Shaping a minibinder for H/ACA ribonucleoprotein complex subunit 2

The starting design is a helical minibinder of 89 residues that rests its first and fourth helices against the target, H/ACA ribonucleoprotein complex subunit 2. All structures and binding effects described here are computed, and none has been measured.

Target sequence: MVKAKKDVSIVDDSVNDGEEKTYEELLNFLNPIAKPLASKKLTKRIYKCIKKASKEKSIRRGVKEVQKFLKKGETGFVVFAGDTQPIEVMCHIPVLCEDASIPYCYVPAKQHLGAASGSKRPTCCILVKKQEGYEETYKDCVKDIKKLPASY

Starting design: VIEEIERILEVMKKRFKKDRKIRKAIDVIEKLLKFLKNGKDKKELFKEIKKAIRFFRRHRRFRRILIFVLEHLIEQVKDKYKDFKKDKK

This is the structural model for those sequences.
């Protein structure tokens, strides 16, 4: 079934409508500075990477911890929740990322970002460190984050 | 919305007070906010918007957040004067 390759890449993305309905519904709650925003496909890939990194204890979770370790020179990529309120609690972290040349993007929902990290509580930002155990997934995320429209 | 912008700018001033480019950009945005809050002549307000746009174009390496704040503020001004015109008629 040669069409299976094309159907898998296109149809599977469309057939995940249940999660994509959730993704699209969540777009209504984005704050004005939630840019660059990960596509629904990239969002799923990011959540996979976060789950793997969390199991290897290779994430920093929350504004204070992410800020602390960015200032200490830790690298990786950073993911923000686009529905974070009030936005002033984290609006300085993107600037820290830019100063450190750390790739970053937004995903739509703090509840889903928290769940990806294994938490029942909403989470507004996560730093994902590079580790050998999920290196390919990590590199794919970084590549796609860097392709997102002009953060700088 | 205006209060949210002011809170963002306050965080930027506290966290990045030694960054002259951030400070200059904040000064431009705060001047525009002052005109918007004072309800002055719309000609003066549009003149200040043009000044802000020219400043940001001349200095293209501003932090993305400050550009988004300015864009959001300009949208608020456009909506305010659209509705104000309608109400006057």
């Amino acid at each position: 079934m040669v069409k299976a390759k094309k159907d898998v890449s296109i149809v599977d993305d469309s057939v995940n409508d249940g999660e994509e309905k959730t993704y699209e519904e969540l777009l209504n709650f984005l704050n004005p500075i939630a840019k660059p925003l990960a596509s629904k496909k990239l969002t799923k890939r990011i959540y996979k990477c976060i789950k793997k990194a969390s199991k290897e204890k290779s994430i920093r979770r929350g504004v204070k911890e992410v800020q602390k370790f960015l200032k200490k020179g830790e690298t990786g990529f950073v993911v923000f929740a686009g529905d974070t309120q009030p936005i002033e609690v984290m609006c300085h972290i993107p600037v820290l990322c830019e100063d450190a040349s750390i790739p970053y993007c937004y995903v739509p929902a703090k509840q889903h970002l928290g769940a990806a990290s294994g938490s029942k509580r909403p989470t507004c930002c996560i730093l994902v460190k590079k580790q050998e155990g999920y290196e390919e997934t990590y590199k794919d995320c970084v590549k796609d984050i860097k392709k997102l429209p002009a953060s700088y | 919305v205006i209060e949210e912008i002011e809170r963002i700018l306050e965080v930027m001033k506290k966290r990045f007070k030694k960054d002259r480019k951030i400070r200059k950009a904040i000064d431009v945005i705060e001047k525009l906010l002052k005109f918007l809050k004072n309800g002055k002549d719309k000609k003066e307000l549009f003149k200040e918007i043009k000044k802000a746009i020219r400043f940001f174009r001349r200095h293209r390496r501003f932090r993305r957040i400050l550009i988004f704040v300015l864009e959001h503020l300009i949208e608020q001004v456009k909506d305010k004067y659209k509705d104000f015109k309608k109400d006057k008629k």

The binder's first helix follows the target from Ile87 to Leu96, laying Ile8, Val11, Met12 and Phe16 against it. Its fourth helix meets the target loops around Ile33 and Ser151. At the edges, the binder's Arg7 and Arg63 form salt bridges with the target's Glu88 and Asp99, respectively. Each design is made from the running best and compared with it.

The first design, I8L+M12D, is predicted to be damaging. The binder's Ile8 originally touches the target's Ile87 and Cys91, and Met12 touches Cys91 and Val95. The variant has no reliable pose. Burying a charged aspartate on this nonpolar surface is a plausible cost, although the two changes cannot be separated.

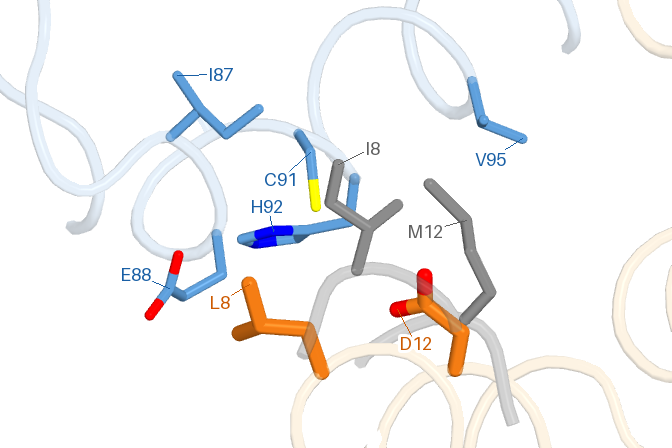
I8L+M12D, laid onto the earlier pose near the target's Ile87, Cys91 and Val95, with old side chains gray, new ones orange and target residues blue. Each close-up shows one of several predicted models, with close polar atoms joined by dashes; a bond that most other predictions lack is treated as absent in the text.

For R15Q+F16H, the predicted effect is negative. The binder's Arg15 had hydrogen-bonded to the target's Gln67, while Phe16 covered His92, Val95 and Leu96. The new placement is uncertain, but a polar histidine may suit that largely hydrophobic patch poorly.

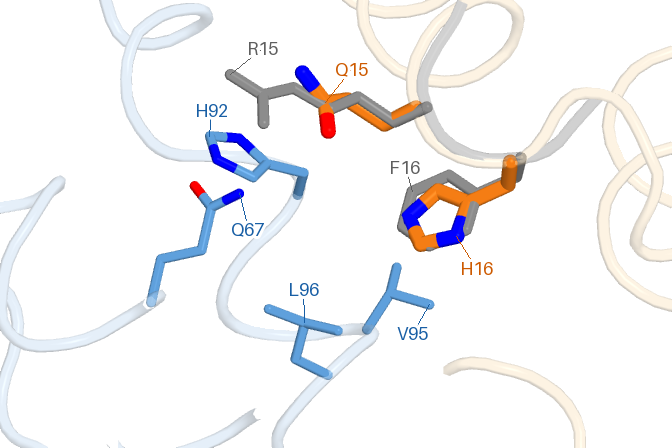
R15Q+F16H beside the target's Gln67, His92, Val95 and Leu96.

R15H+F16L is predicted to be tolerated, with no clear gain. The binder's His15 keeps the hydrogen bond to the target's Gln67, and Leu16 covers the same residues as the phenylalanine. An aromatic ring therefore seems dispensable at position 16. The starting design remains the running best.

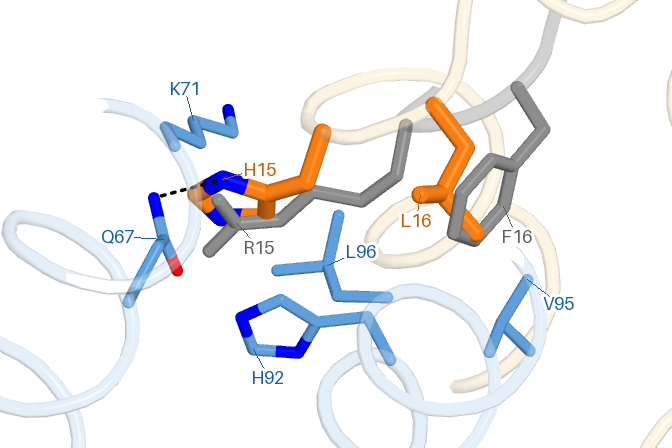
R15H+F16L with the target's Gln67, Lys71, His92, Val95 and Leu96.

With F16W+R64L, the prediction is negative. No dependable pose emerges to show what replaces the old contacts. Tryptophan may be too bulky for the patch under the binder's Phe16, and a leucine side chain cannot copy Arg64's hydrogen bond to the backbone of the target's Ala150.

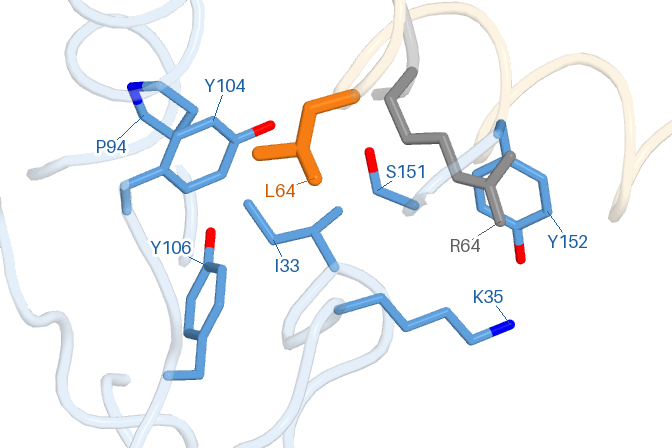
R64L amid the target's Ile33, Lys35, Tyr104, Ser151 and Tyr152.

The predicted effect of K24E+R64N is neutral, and the pair is not kept. Binder position 24 has no lasting target contact in either form. Asn64 gives up the target's Ala150 and Ser151 but hydrogen-bonds to Tyr104, perhaps an even exchange.

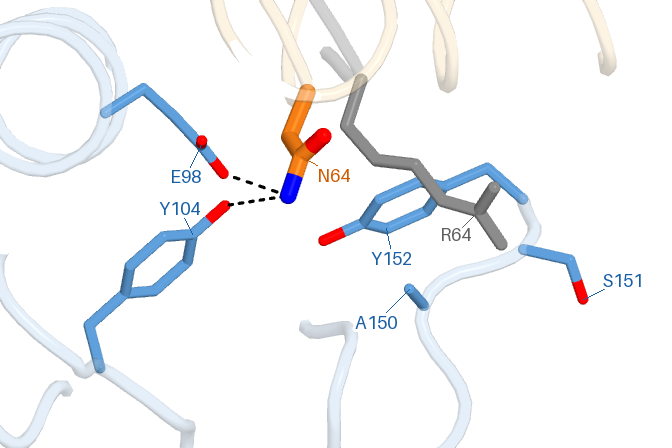
R64N near the target's Tyr104, Ala150 and Ser151.

I65F+F68V is predicted to be strongly advantageous. The binder's Ile65 reached only the target's Cys91, whereas Phe65 spans Ile33, Cys91, Pro94 and Val95 and makes a backbone hydrogen bond with Glu98. The smaller Val68 retains contact with the target's Ile33 and Lys35. Elsewhere, the binder's Glu4 leaves the target's Ile87 and bonds to Asn31. The ring appears to fill a hydrophobic hollow, with valine possibly making room, though credit belongs to the pair. This design becomes the running best.

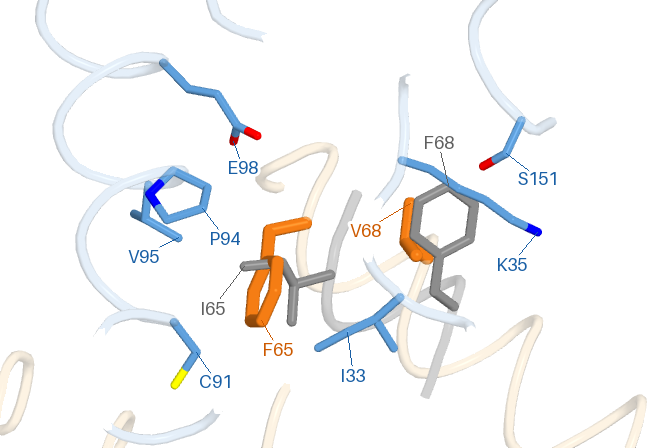
I65F+F68V against the target's Ile33, Lys35, Cys91, Pro94, Val95 and Glu98.

R15Y+F65L has a negative predicted effect. The binder's Tyr15 stays against the target's His92 but lacks the bond to Gln67. Leu65 keeps Ile33 and Val95 on the target while losing Cys91, Pro94 and Glu98, which suggests that it underfills the hollow.

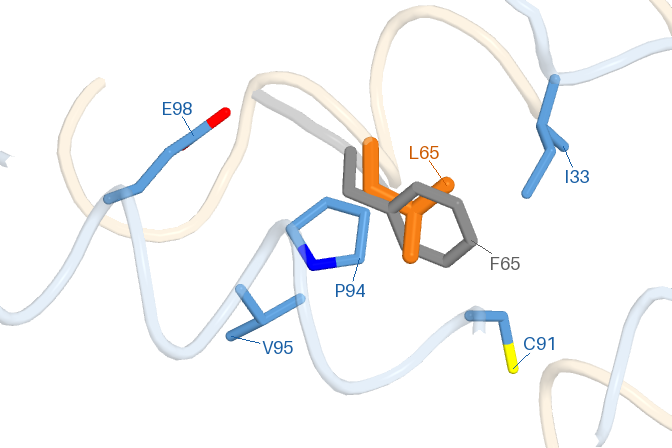
F65L with the target's Ile33, Cys91, Pro94, Val95 and Glu98.

The next design, R7H+V69F, is predicted to be damaging. The binder's His7 replaces the salt bridge to the target's Glu88 with a hydrogen bond, and Phe69 presses on Ile33, which valine only grazed. The added contact may not repay the lost charge pairing, or the ring itself may crowd the interface.

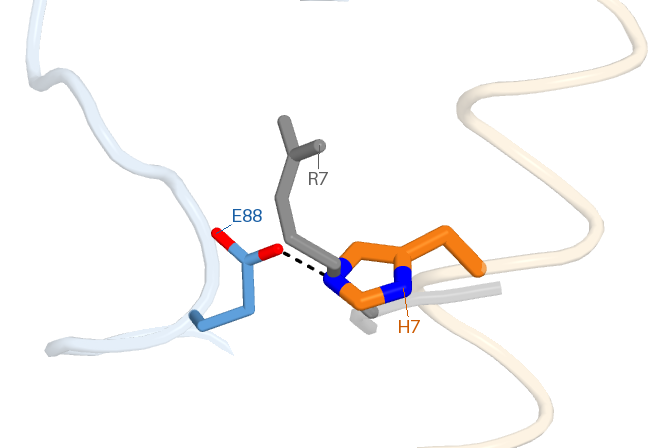
R7H beside the target's Glu88.

For R63W alone, the predicted effect is positive. The binder's Arg63 lay against the target's Val95 and formed a salt bridge with Asp99. Tryptophan keeps the first contact and hydrogen-bonds to the aspartate. Its broad ring and NH group seem well suited to this boundary between nonpolar and acidic surface. The change joins the running best.

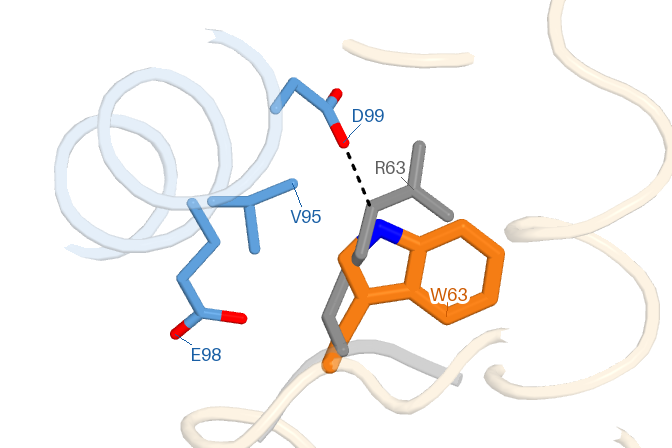
R63W near the target's Val95, Glu98 and Asp99.

W63F+V68L is predicted to be severely damaging. The binder's Phe63, which has no side-chain hydrogen-bond donor, loses the target's Val95 and Asp99 and only brushes Glu98. Leu68 keeps Lys35 on the target but loses Ile33 and Ser151. Both sites shed contacts, so either change could contribute.

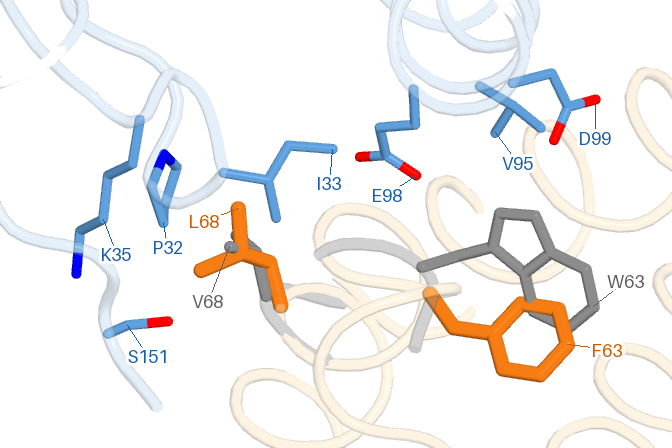
W63F+V68L among the target's Ile33, Lys35, Val95, Glu98, Asp99 and Ser151.

R15K+I22L is predicted to be tolerated without improving the design, and is set aside. The binder's Lys15 rests on the target's His92 as arginine did. Leu22 has a looser hold on the target's Val95 than isoleucine, apparently at little cost.

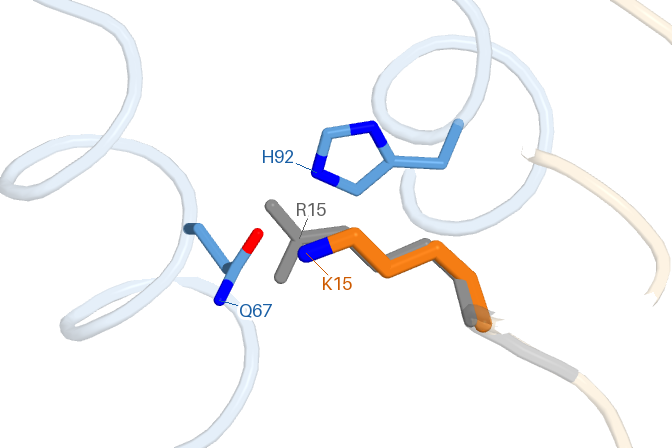
R15K with the target's Gln67 and His92.

With R7N+E71M, the predicted effect is strongly negative. The binder's Asn7 hydrogen-bonds to the target's Glu88 but cannot form a salt bridge. Its Glu71 had bonded to the target's Ser151 and the backbone of Tyr152, whereas Met71 merely skims Tyr152. Both changes remove charge, and the lost polar interactions are a likely cause.

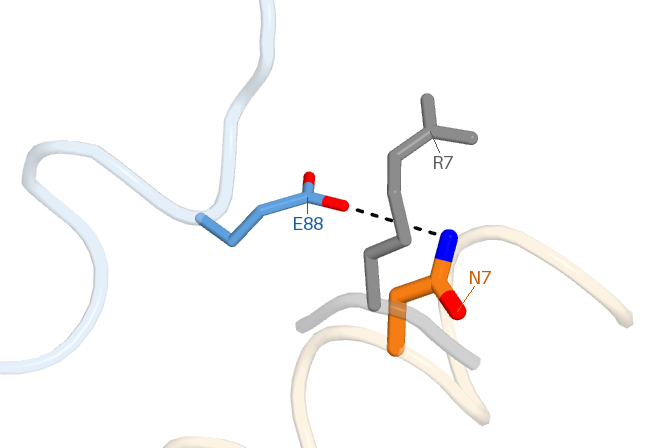
R7N beside the target's Glu88.

D19R+F62P is predicted to be advantageous. The binder's Asp19 sat near the target's Asp99, like charge facing like, and Arg19 turns that repulsion into a salt bridge. Binder position 62 only grazes the target's Glu98 before and after. Charge reversal is the more visible explanation, though proline might also stiffen its loop. Both changes are carried forward.

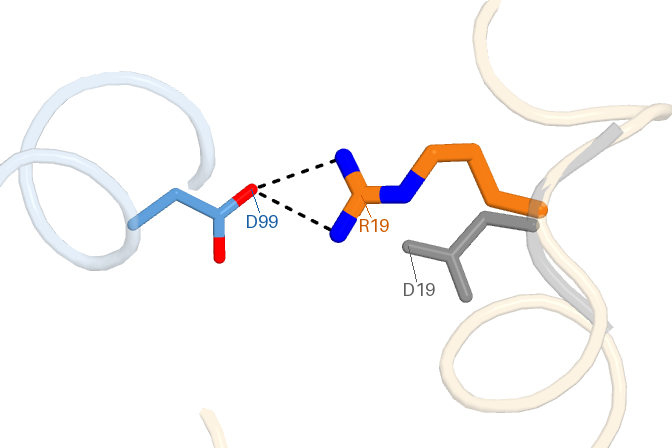
D19R beside the target's Asp99.

On its own, R15Y has a neutral predicted effect and is not adopted. The binder's Tyr15 trades a hydrogen bond to the target's Gln67 for one to Lys71 and spreads over Gln67, His92 and Leu96. This tolerance points to F65L as the likelier fault in R15Y+F65L, although the background has since changed.

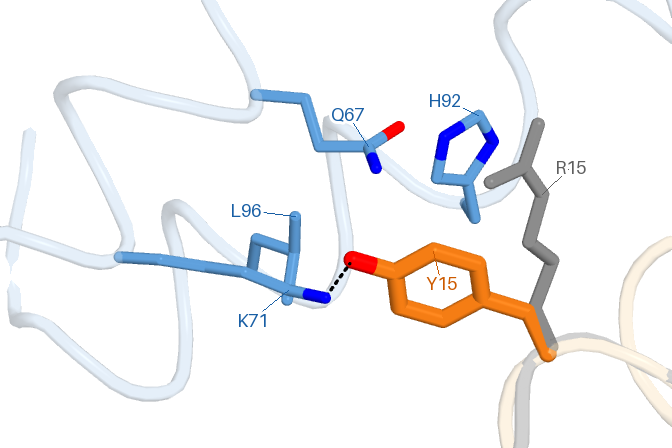
R15Y with the target's Gln67, Lys71, His92 and Leu96.

E4M+R7A is predicted to be highly damaging. The binder's Met4 abandons the hydrogen bond to the target's Asn31 for contacts with Ile33, Glu88 and Cys91, while Ala7 loses the Glu88 salt bridge. The pose shifts, and the binder's Ile8, Val11 and Met12 all lose contacts. The original polar residues may hold the first helix in register.

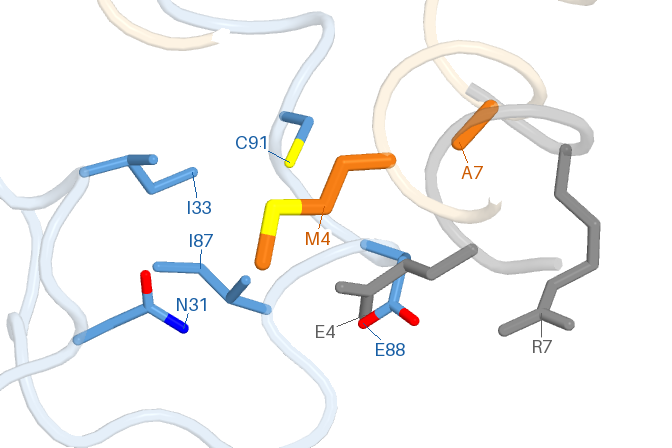
E4M+R7A, with the old binder laid onto the new pose, near the target's Asn31, Ile33, Ile87, Glu88 and Cys91.

For M12L+H72W, the predicted effect is negative. The binder's Leu12 touches the target's Cys91 and His92 as methionine did, and Trp72 adds Ile87 to histidine's contacts with Pro32 and Ile33. The binder's Glu4 loses its bond to the target's Asn31, but otherwise the contacts do not explain the decline.

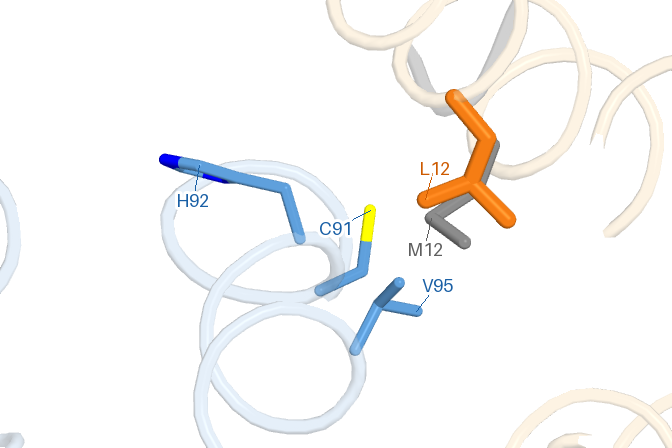
M12L against the target's Cys91, His92 and Val95.

V11R is predicted to be tolerated, leaving the running best unchanged. The binder's Val11 rested on the target's Glu88, whereas arginine only brushes Glu88 and Val89. No salt bridge forms, so a nearby opposite charge is evidently not enough for a predicted gain.

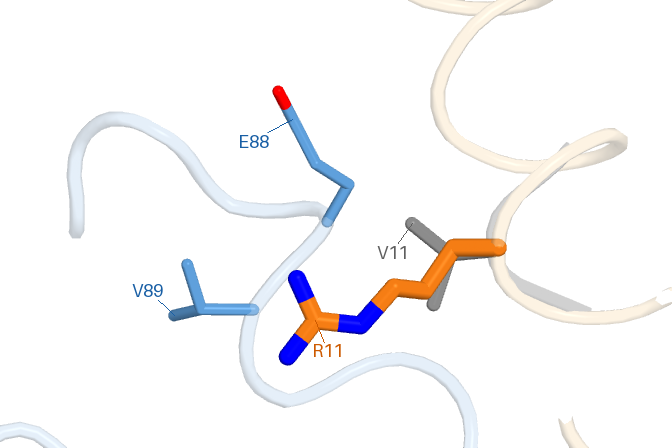
V11R near the target's Glu88 and Val89.

R19F is predicted to be damaging. The binder's Phe19 loses the salt bridge to the target's Asp99 and finds no stable contact in its place. This single change supports a real role for Arg19 in the predicted advantage of D19R+F62P.

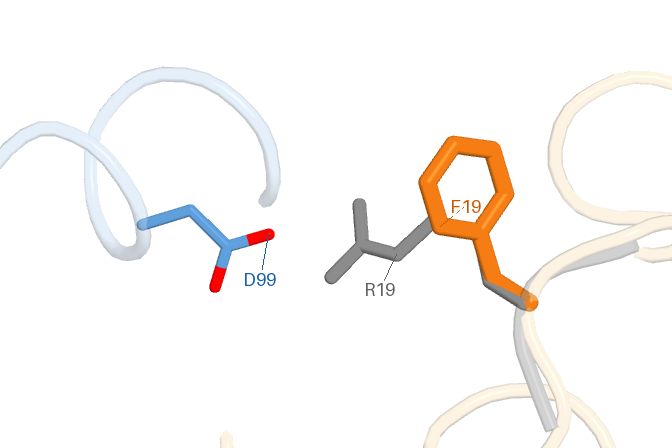
R19F near the target's Asp99.

The best design overall carries D19R+F62P+R63W+I65F+F68V. It is predicted to be far better than the start, and its interface is modelled with confidence.

Final design: VIEEIERILEVMKKRFKKRRKIRKAIDVIEKLLKFLKNGKDKKELFKEIKKAIRFFRRHRRPWRFLIVVLEHLIEQVKDKYKDFKKDKK

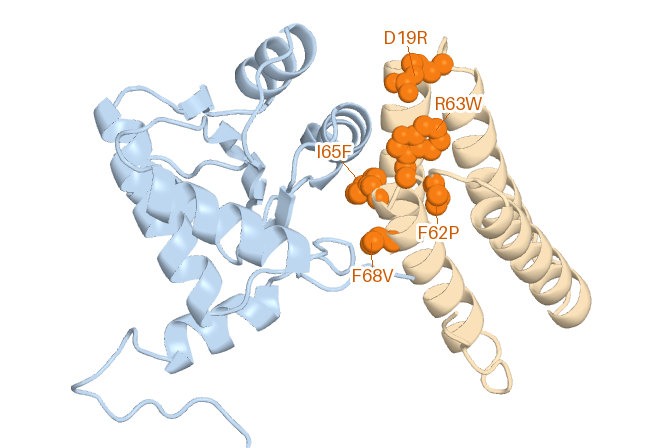
The whole final complex, with the target pale blue, the binder pale orange and side chains that differ from the start as orange spheres.

The predictions favor a well-filled hydrophobic center. Binder position 65 does best with phenylalanine across the target's Ile33, Cys91, Pro94 and Val95, accompanied by a compact valine at 68. Binder positions 8, 12 and 16 suit moderately sized nonpolar side chains along the target's Cys91 to Leu96. At binder position 63, tryptophan is favored, covering the target's Val95 while bonding to Asp99.

Around this center, the predictions favor binder arginines at 7 and 19, facing the target's Glu88 and Asp99. They also favor retaining the binder's Glu4 near the target's Asn31 and Glu71 near Ser151, though these were changed only in pairs. Binder positions 11 and 15 are more permissive. The changes to avoid are those that put an acid against the nonpolar center or beside the target's Asp99, shrink the ring at binder position 65, or strip charges and hydrogen bonds from the rim.